The target is a LURP-one-related family protein from Chryseobacterium.

Target sequence: MKLLTVKRTKNSLQLIDENKFLIGERLSGFFAGANERLKINDTIYKIRHSGFLYRNTEFFDSNGKLVVMIDFEKDRLFYYGQPYTEIYILKSNGWSNGSQSLYNFYNDEFVMRFDCRRSFFKSRYEIQIKEDFTNSIIILAFLQSNIKDLED

Starting binder sequence: MKTYEYPDKKSGEPALFVNIGKKGDRYDLYIVIEKGNESYESYKKIIKKIKKKFKLREKKEKRIRRFWKKNLSKEELEKILKELEKKLKEN

Computed backbone of the complex, before any changes:
């Protein structure tokens, strides 16, 4: 298990590993809570909400290709990779919005857990993740969905 | 890794999933059945027969049923997949 943390900057939330290496970031939008984007290694991913009551979150690469979709009705995250789609299950850890986990859909193996920790007047966001899981867009999409839920 | 999907007959959405992971010369087989659709009972009946014949493990969850068998040889895996395809065609 390794710990990922979020560093706040003026215009973004940066996801940083234990070695201070930048995994990627959530860029702030131009309007309050709107037009957020993800940035990984100079690639910008656009975020769109869709479906019934905007319960689905979709992440598009710079070519407009859908790469990740989170279906909150089924509690599923889909990664549209090659050669096949990877599916993950979102699981909540109780009644509060303080913790959510991601599991592999097929074998039920734990992948990562999001935690929101309060310290005085600020929230700290953390992800505990399996050491060999390195798919940055999945990690950042999972982070974004959890942060957005807390901000709403 | 290979994944096969089979639809719910009413909605057309995937309702049965077969996932094969490879680790060296061995294979792990995972089968997932989506609950709450018109094909659920039919797929469950088929996979229960496969479970009994090949001694798969099973776990029931909120929205799915999961079945698996780990550390299969290529020959063992192919035997299971052949029987599964046969039963799915008979459905």
């Amino acid at each position: 298990m390794k710990l990922l943390t979020v560093k706040r900057t003026k215009n973004s939330l940066q996801l940083i590993d234990e070695n201070k290496f930048l995994i990627g970031e959530r860029l702030s939008g131009f309007f309050a809570g709107a037009n957020e984007r993800l940035k990984i290694n100079d690639t910008i991913y656009k975020i769109r909400h869709s479906g019934f009551l905007y319960r689905n979150t979709e992440f598009f690469d710079s070519n407009g290709k859908l790469v990740v979709m989170i279906d909150f009705e089924k509690d599923r995250l889909f990664y549209y990779g090659q050669p096949y789609t990877e599916i993950y299950i979102l699981k909540s850890n109780g009644w509060s919005n303080g913790s959510q986990s991601l599991y592999n859909f097929y074998n039920d193996e734990f992948v990562m857990r999001f935690d929101c920790r309060r310290s005085f007047f600020k929230s700290r966001y953390e992800i505990q993740i399996k050491e060999d899981f390195t798919n940055s867009i999945i990690i950042l999409a999972f982070l974004q969905s959890n942060i957005k839920d807390l901000e709403d | 890794m290979k994944t096969y999907e089979y639809p719910d007959k009413k909605s057309g959405e995937p309702a049965l999933f077969v996932n094969i992971g490879k680790k060296g010369d061995r294979y792990d087989l995972y089968i997932v059945i989506e609950k709450g659709n018109e094909s659920y009972e039919s797929y469950k009946k088929i996979i229960k027969k496969i479970k009994k014949k090949f001694k798969l493990r099973e776990k029931k969850e909120k929205r799915i049923r999961r079945f698996w068998k780990k550390n299969l040889s290529k020959e063992e895996l192919e035997k299971i997949l052949k029987e599964l395809e046969k039963k799915l065609k008979e459905n």

All structures and binding effects here are computed, not measured.

What happens when the binder's second strand takes the mutation Phe17Tyr? It is predicted to be tolerated, leaving the working design unchanged. Like phenylalanine, tyrosine rests against the target's Ile87, Phe105 and Tyr106. The shared ring probably does the work on this largely nonpolar patch, with the hydroxyl adding little.

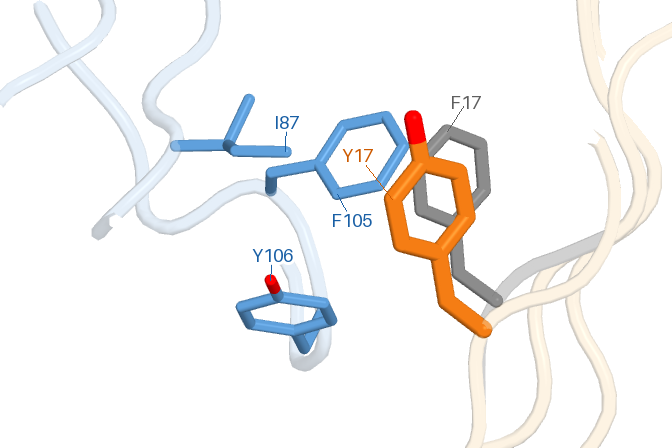
Phe17Tyr beside target Ile87, Phe105 and Tyr106, with the old side chain gray, the new one orange and target residues blue. Each close-up shows one of several predicted models, with close polar atoms joined by dashes; a bond that most other predictions lack is treated as absent in the text.

How does Tyr30Asn, in the binder's third strand, fare? Predicted affinity falls sharply. Tyr30 lies against the target's Tyr106 and Asn107, whereas the variant cannot be placed reliably on the target. A small, polar amide presumably cannot replace the ring's broad surface.

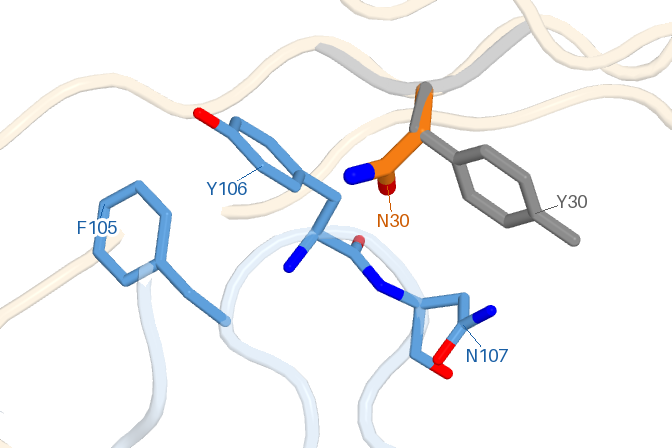
Tyr30Asn, overlaid on the earlier pose, near target Phe105, Tyr106 and Asn107.

What does Asn19Phe do in the second strand? The binder is predicted to bind more weakly, so Asn19 stays. Both side chains touch the target's Tyr106, but the binder's Thr3 loses its own contact with that residue. A bulky, rigid ring may fit poorly here, though the contacts do not establish the cause.

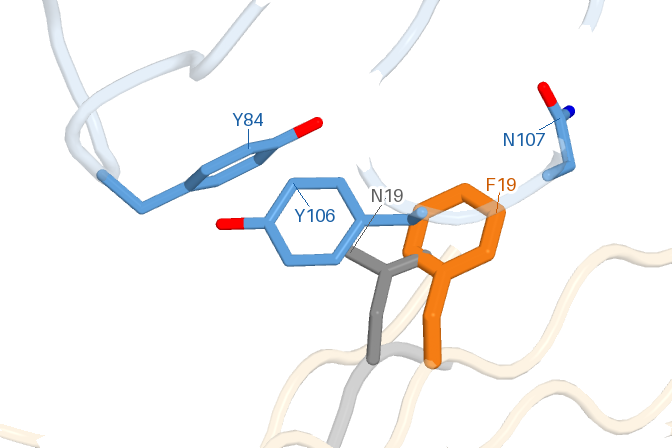
Asn19Phe with target Tyr84, Tyr106 and Asn107.

What follows from combining Glu5Asp, Tyr30Asn and Arg66Leu? The set is predicted to be severely damaging, and no dependable complex emerges. The binder's Glu5 only grazes target Ile87. Its Arg66, in the fifth strand, hydrogen-bonds to the target backbone at Phe105 and Tyr106 and forms a salt bridge with Asp108, none of which a leucine side chain can do. Still, Tyr30Asn is highly damaging alone, so the other mutations cannot be judged.

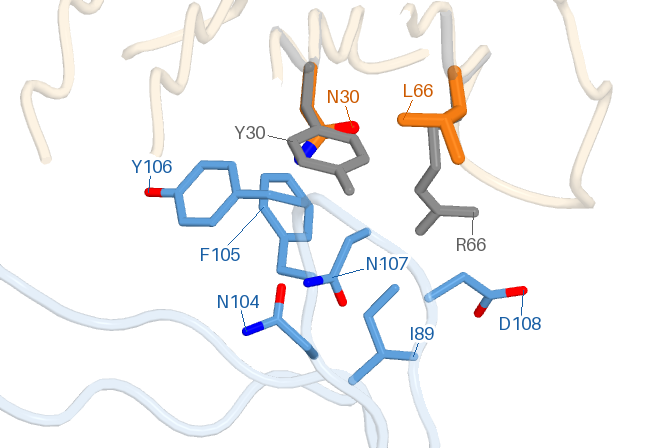
Arg66Leu and Tyr30Asn, overlaid on the earlier pose, near target Phe105, Tyr106, Asn107 and Asp108.

How does the binder respond to Thr3Tyr, Ile64Gln and Arg66His? By the model, it is far less likely to bind, and its placement becomes uncertain. Tyrosine adds bulk where Thr3 meets target Tyr106, glutamine puts a polar group where Ile64 meets target Phe105, and histidine lacks arginine's reach and dependable charge. Any of these could contribute.

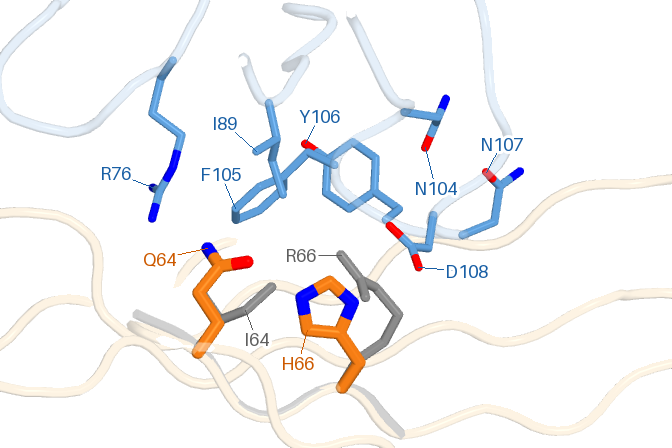
Arg66His and Ile64Gln, overlaid on the earlier pose, near target Phe105, Tyr106 and Asp108.

What is the effect of Arg66Met alone? The predicted effect is strongly negative, with no trustworthy binding arrangement. Methionine is long and flexible, but its side chain can neither donate hydrogen bonds to the target's backbone nor pair with Asp108. This suggests that arginine's charged guanidinium tip is what counts.

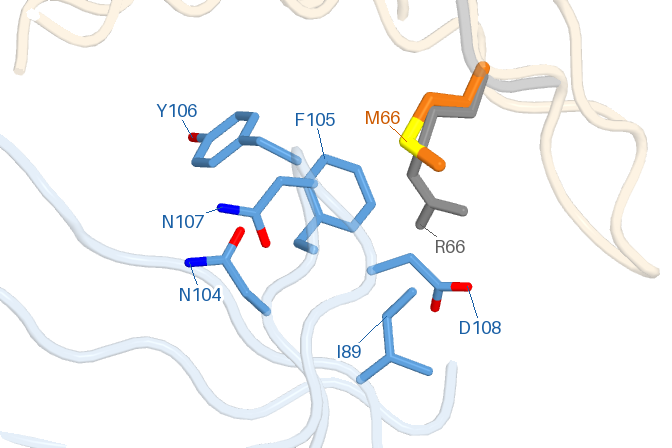
Arg66Met, overlaid on the earlier pose, near target Phe105, Tyr106 and Asp108.

How does Asn19Gln compare with the working design? Predicted affinity rises, and this variant becomes the working design. Residue 19 still touches target Tyr106, while the binder's Thr3 shifts from Tyr106 to target Tyr84. An extra methylene may let the amide settle more comfortably, without phenylalanine's bulk. Thr3 also leaves Tyr106 with Asn19Phe, so that departure alone explains neither outcome.

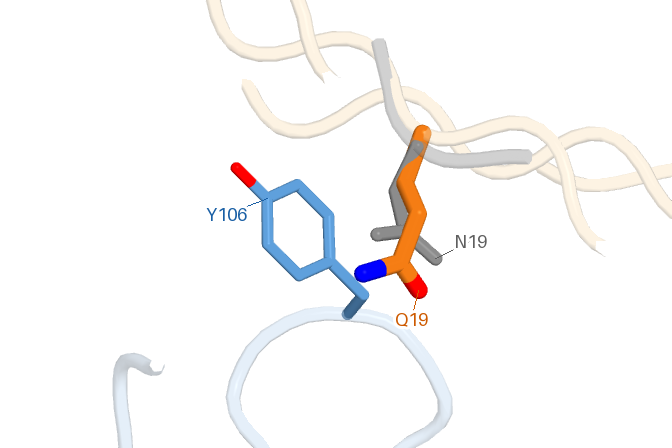
Asn19Gln beside target Tyr106.

What comes of adding Met1Asn, Gly21Gln and Tyr30Phe? The combination is predicted to be advantageous, and all three mutations enter the working design. At the binder's N-terminus, Asn1 keeps methionine's contact with target Tyr84 and adds a hydrogen bond to it. Gln21 brushes the target's Tyr106 and Asn107, where glycine had no lasting contact. Phe30 lies against that same pair, as tyrosine did. The new hydrogen bond could help, but this trial cannot apportion the credit.

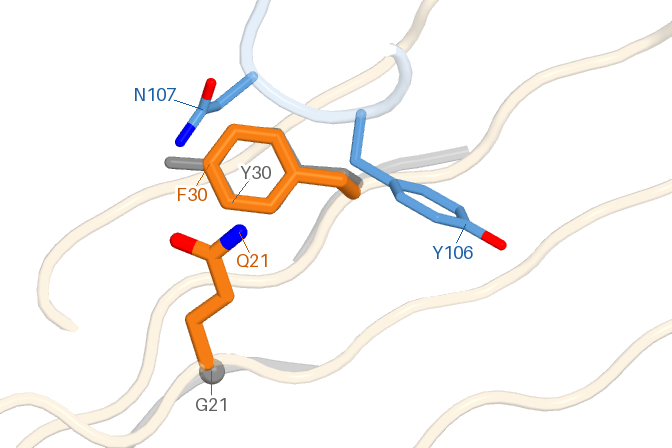
Tyr30Phe and Gly21Gln with target Tyr106 and Asn107.

Where does Glu34Met, in the third strand, leave the binder? It is predicted to bind much more weakly. Glu34 forms a salt bridge with target Arg76, whereas methionine merely rests against Arg76 and Phe105. The binder's Arg63 gains a salt bridge with target Asp75, which apparently does not compensate. A negative charge facing Arg76 seems worth more than added nonpolar contact.

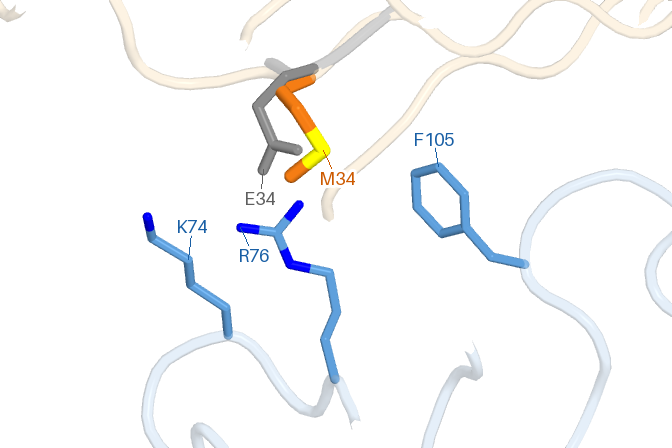
Glu34Met with target Lys74, Arg76 and Phe105.

What do Phe17Val, Val18Ile and Arg63Asp do together? Predicted affinity drops steeply. Val17 reaches target Tyr106 but no longer Ile87 or Phe105, and Ile18 loses valine's faint touch on Tyr106. The binder's Val32 also loses contact with Tyr106. In a binder loop, Arg63 hydrogen-bonds to the backbone of target Glu73 and leans on Lys74, while aspartate only skims Lys74 and Arg76. Both the thinner packing and the lost hydrogen bond may matter.

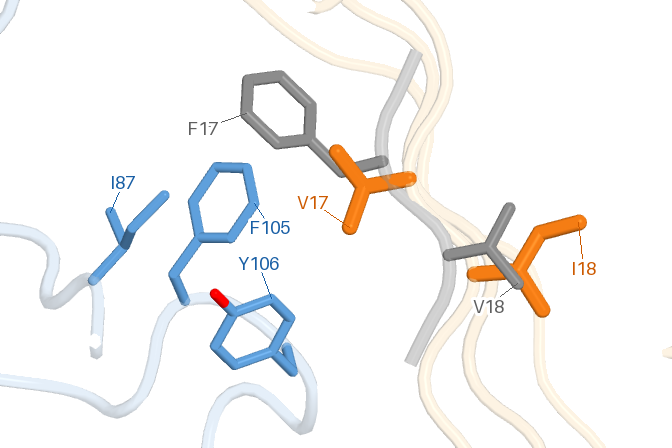
Phe17Val and Val18Ile near target Ile87, Phe105 and Tyr106.

How do Gln19Asn, Glu34Arg and Lys59Gln fare? The model finds binding far less likely and settles on no reliable complex. Besides undoing the earlier gain at position 19, the set puts a positive charge opposite target Arg76 and removes the charge with which Lys59, in the binder's fourth strand, pairs with target Asp108. Disrupted charge pairing is a plausible cause, although no mutation is isolated.

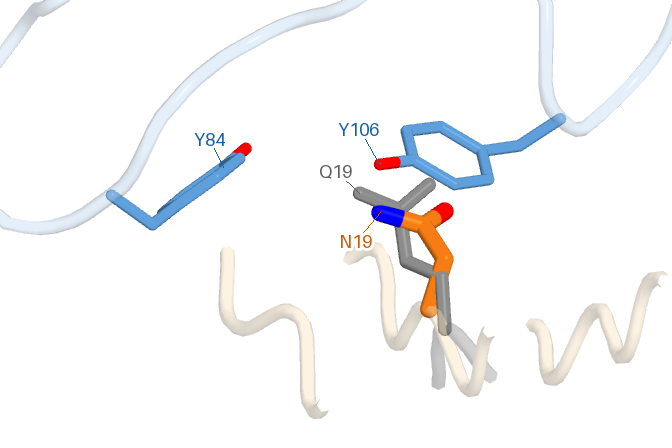
Gln19Asn with target Tyr84 and Tyr106.

What does the loop mutation Glu61Leu change? Predicted affinity is essentially unchanged, and the working design keeps Glu61. This glutamate sits near the like-charged target Asp108, while leucine makes no persistent target contact. Removing a possible repulsion brings no evident benefit, perhaps because water already screens the charges.

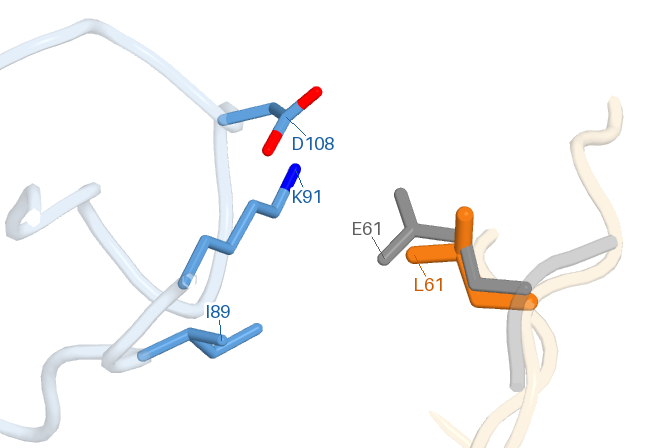
Glu61Leu near target Ile89, Lys91 and Asp108.

What results from Glu5Gln, Phe30Leu and Ile64Met? The predicted effect is heavily negative, leaving the binder's position unresolved. Glu5 only lightly touches the target's Ile87 and Tyr106. Leucine removes the ring against target Tyr106 and Asn107, and methionine replaces a branched side chain against target Phe105 with a more flexible one. As with Tyr30Asn, losing the ring may be costly, but the other mutations could share responsibility.

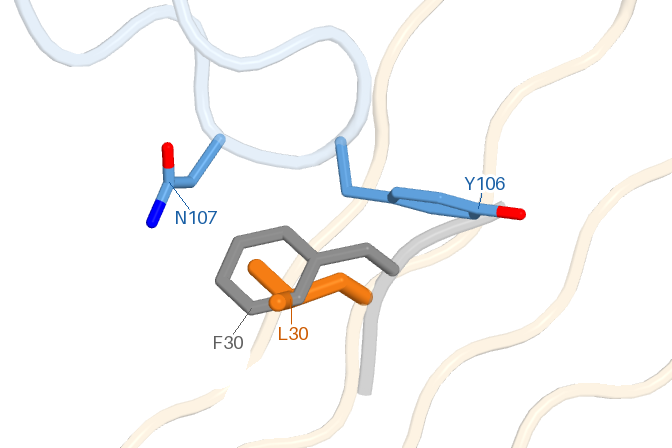
Phe30Leu beside target Tyr106 and Asn107.

How does the binder do with Phe17His, Gln19Asn and Phe30Tyr? It is predicted to bind more weakly. The smaller, more polar His17 keeps the target's Phe105 and Tyr106 but loses Ile87. Asn19 and Tyr30 retain their predecessors' contacts. Elsewhere, the binder's Thr3 regains target Tyr106, and its Asn1 loses the hydrogen bond to target Tyr84. Because Asn19 has already compared unfavorably with glutamine, histidine cannot be assigned the whole decline.

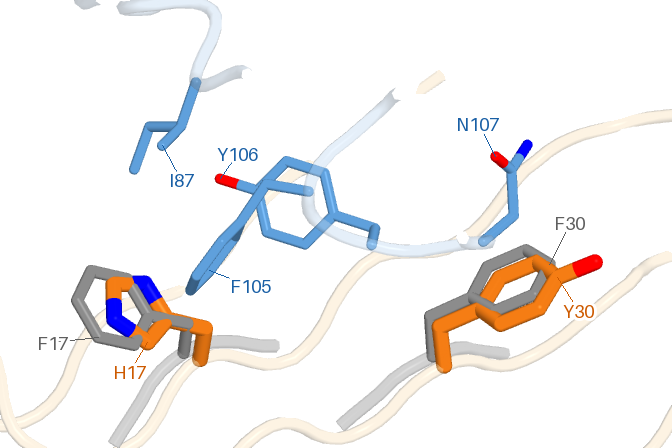
Phe17His and Phe30Tyr with target Ile87, Phe105, Tyr106 and Asn107.

What about Thr3Asp, Glu34Tyr and Arg66Lys? Together they are predicted to be very damaging, and the modelled placement is unreliable. Aspartate introduces a charge where Thr3 meets target Tyr84, and tyrosine cannot form a salt bridge with target Arg76. Lysine keeps a positive charge for target Asp108 but has less scope for hydrogen bonding than arginine. Whether lysine alone would serve remains open.

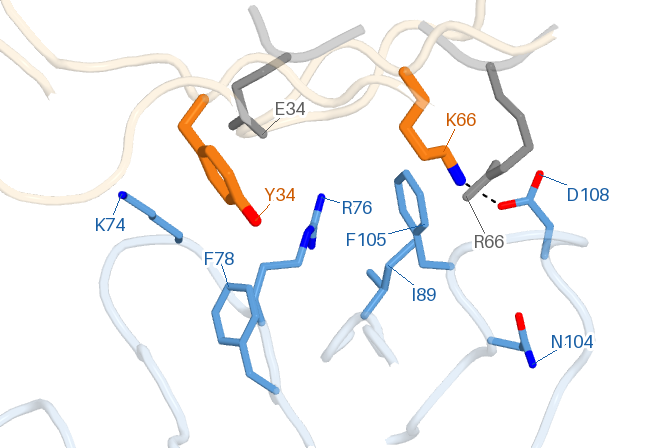
Arg66Lys and Glu34Tyr near target Arg76, Phe105 and Asp108.

What is the outcome of Gln19Glu, Val32Leu and Glu34Ile? Predicted affinity falls a long way, with no credible arrangement of the complex. Glutamate brings charge beside target Tyr106, and leucine enlarges a side chain that meets both Phe105 and Tyr106 on the target. Isoleucine cannot pair with target Arg76, which, judging from Glu34Met, could be enough to explain the loss.

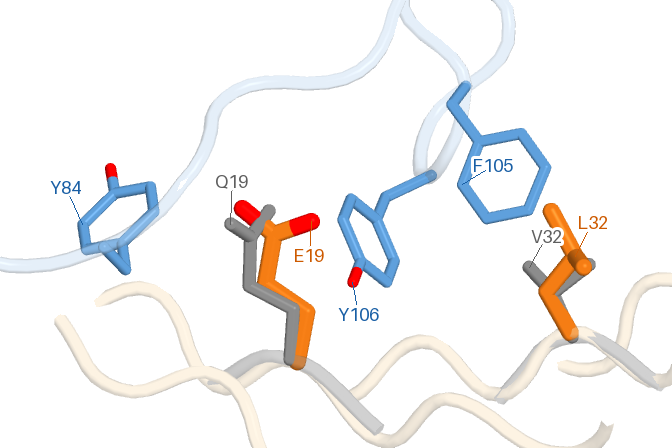
Val32Leu and Gln19Glu, overlaid on the earlier pose, near target Tyr84, Phe105 and Tyr106.

The best design overall carries Met1Asn, Asn19Gln, Gly21Gln and Tyr30Phe. It has a confidently modelled interface and is predicted to bind much more tightly than the starting binder.

Its sequence is: NKTYEYPDKKSGEPALFVQIQKKGDRYDLFIVIEKGNESYESYKKIIKKIKKKFKLREKKEKRIRRFWKKNLSKEELEKILKELEKKLKEN

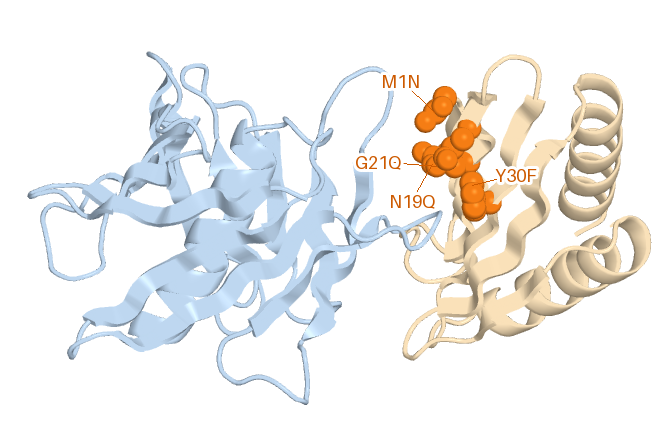
The final complex, with the target pale blue, the binder pale orange and side chains that differ from the start as orange spheres.

For this target, the predictions favor a binder that covers the patch around Phe105 and Tyr106 and pairs with the nearby charges. On the binder, that means phenylalanine or tyrosine at positions 17 and 30, and glutamine rather than asparagine or phenylalanine at 19. Single mutations point to Arg66, which engages the target's backbone and Asp108, and Glu34, opposite target Arg76, as key anchors.

Other binder residues are supported less directly, having changed only in groups: Asn1 and Thr3 against target Tyr84, nonpolar Val32 and Ile64 against Phe105, positive Lys59 near Asp108, and Arg63 at the backbone of Glu73. Position 61 accepts glutamate or leucine. The predictions argue against shrinking the aromatic side chains or trading the charged anchors for nonpolar ones, even when the replacement touches more of the target.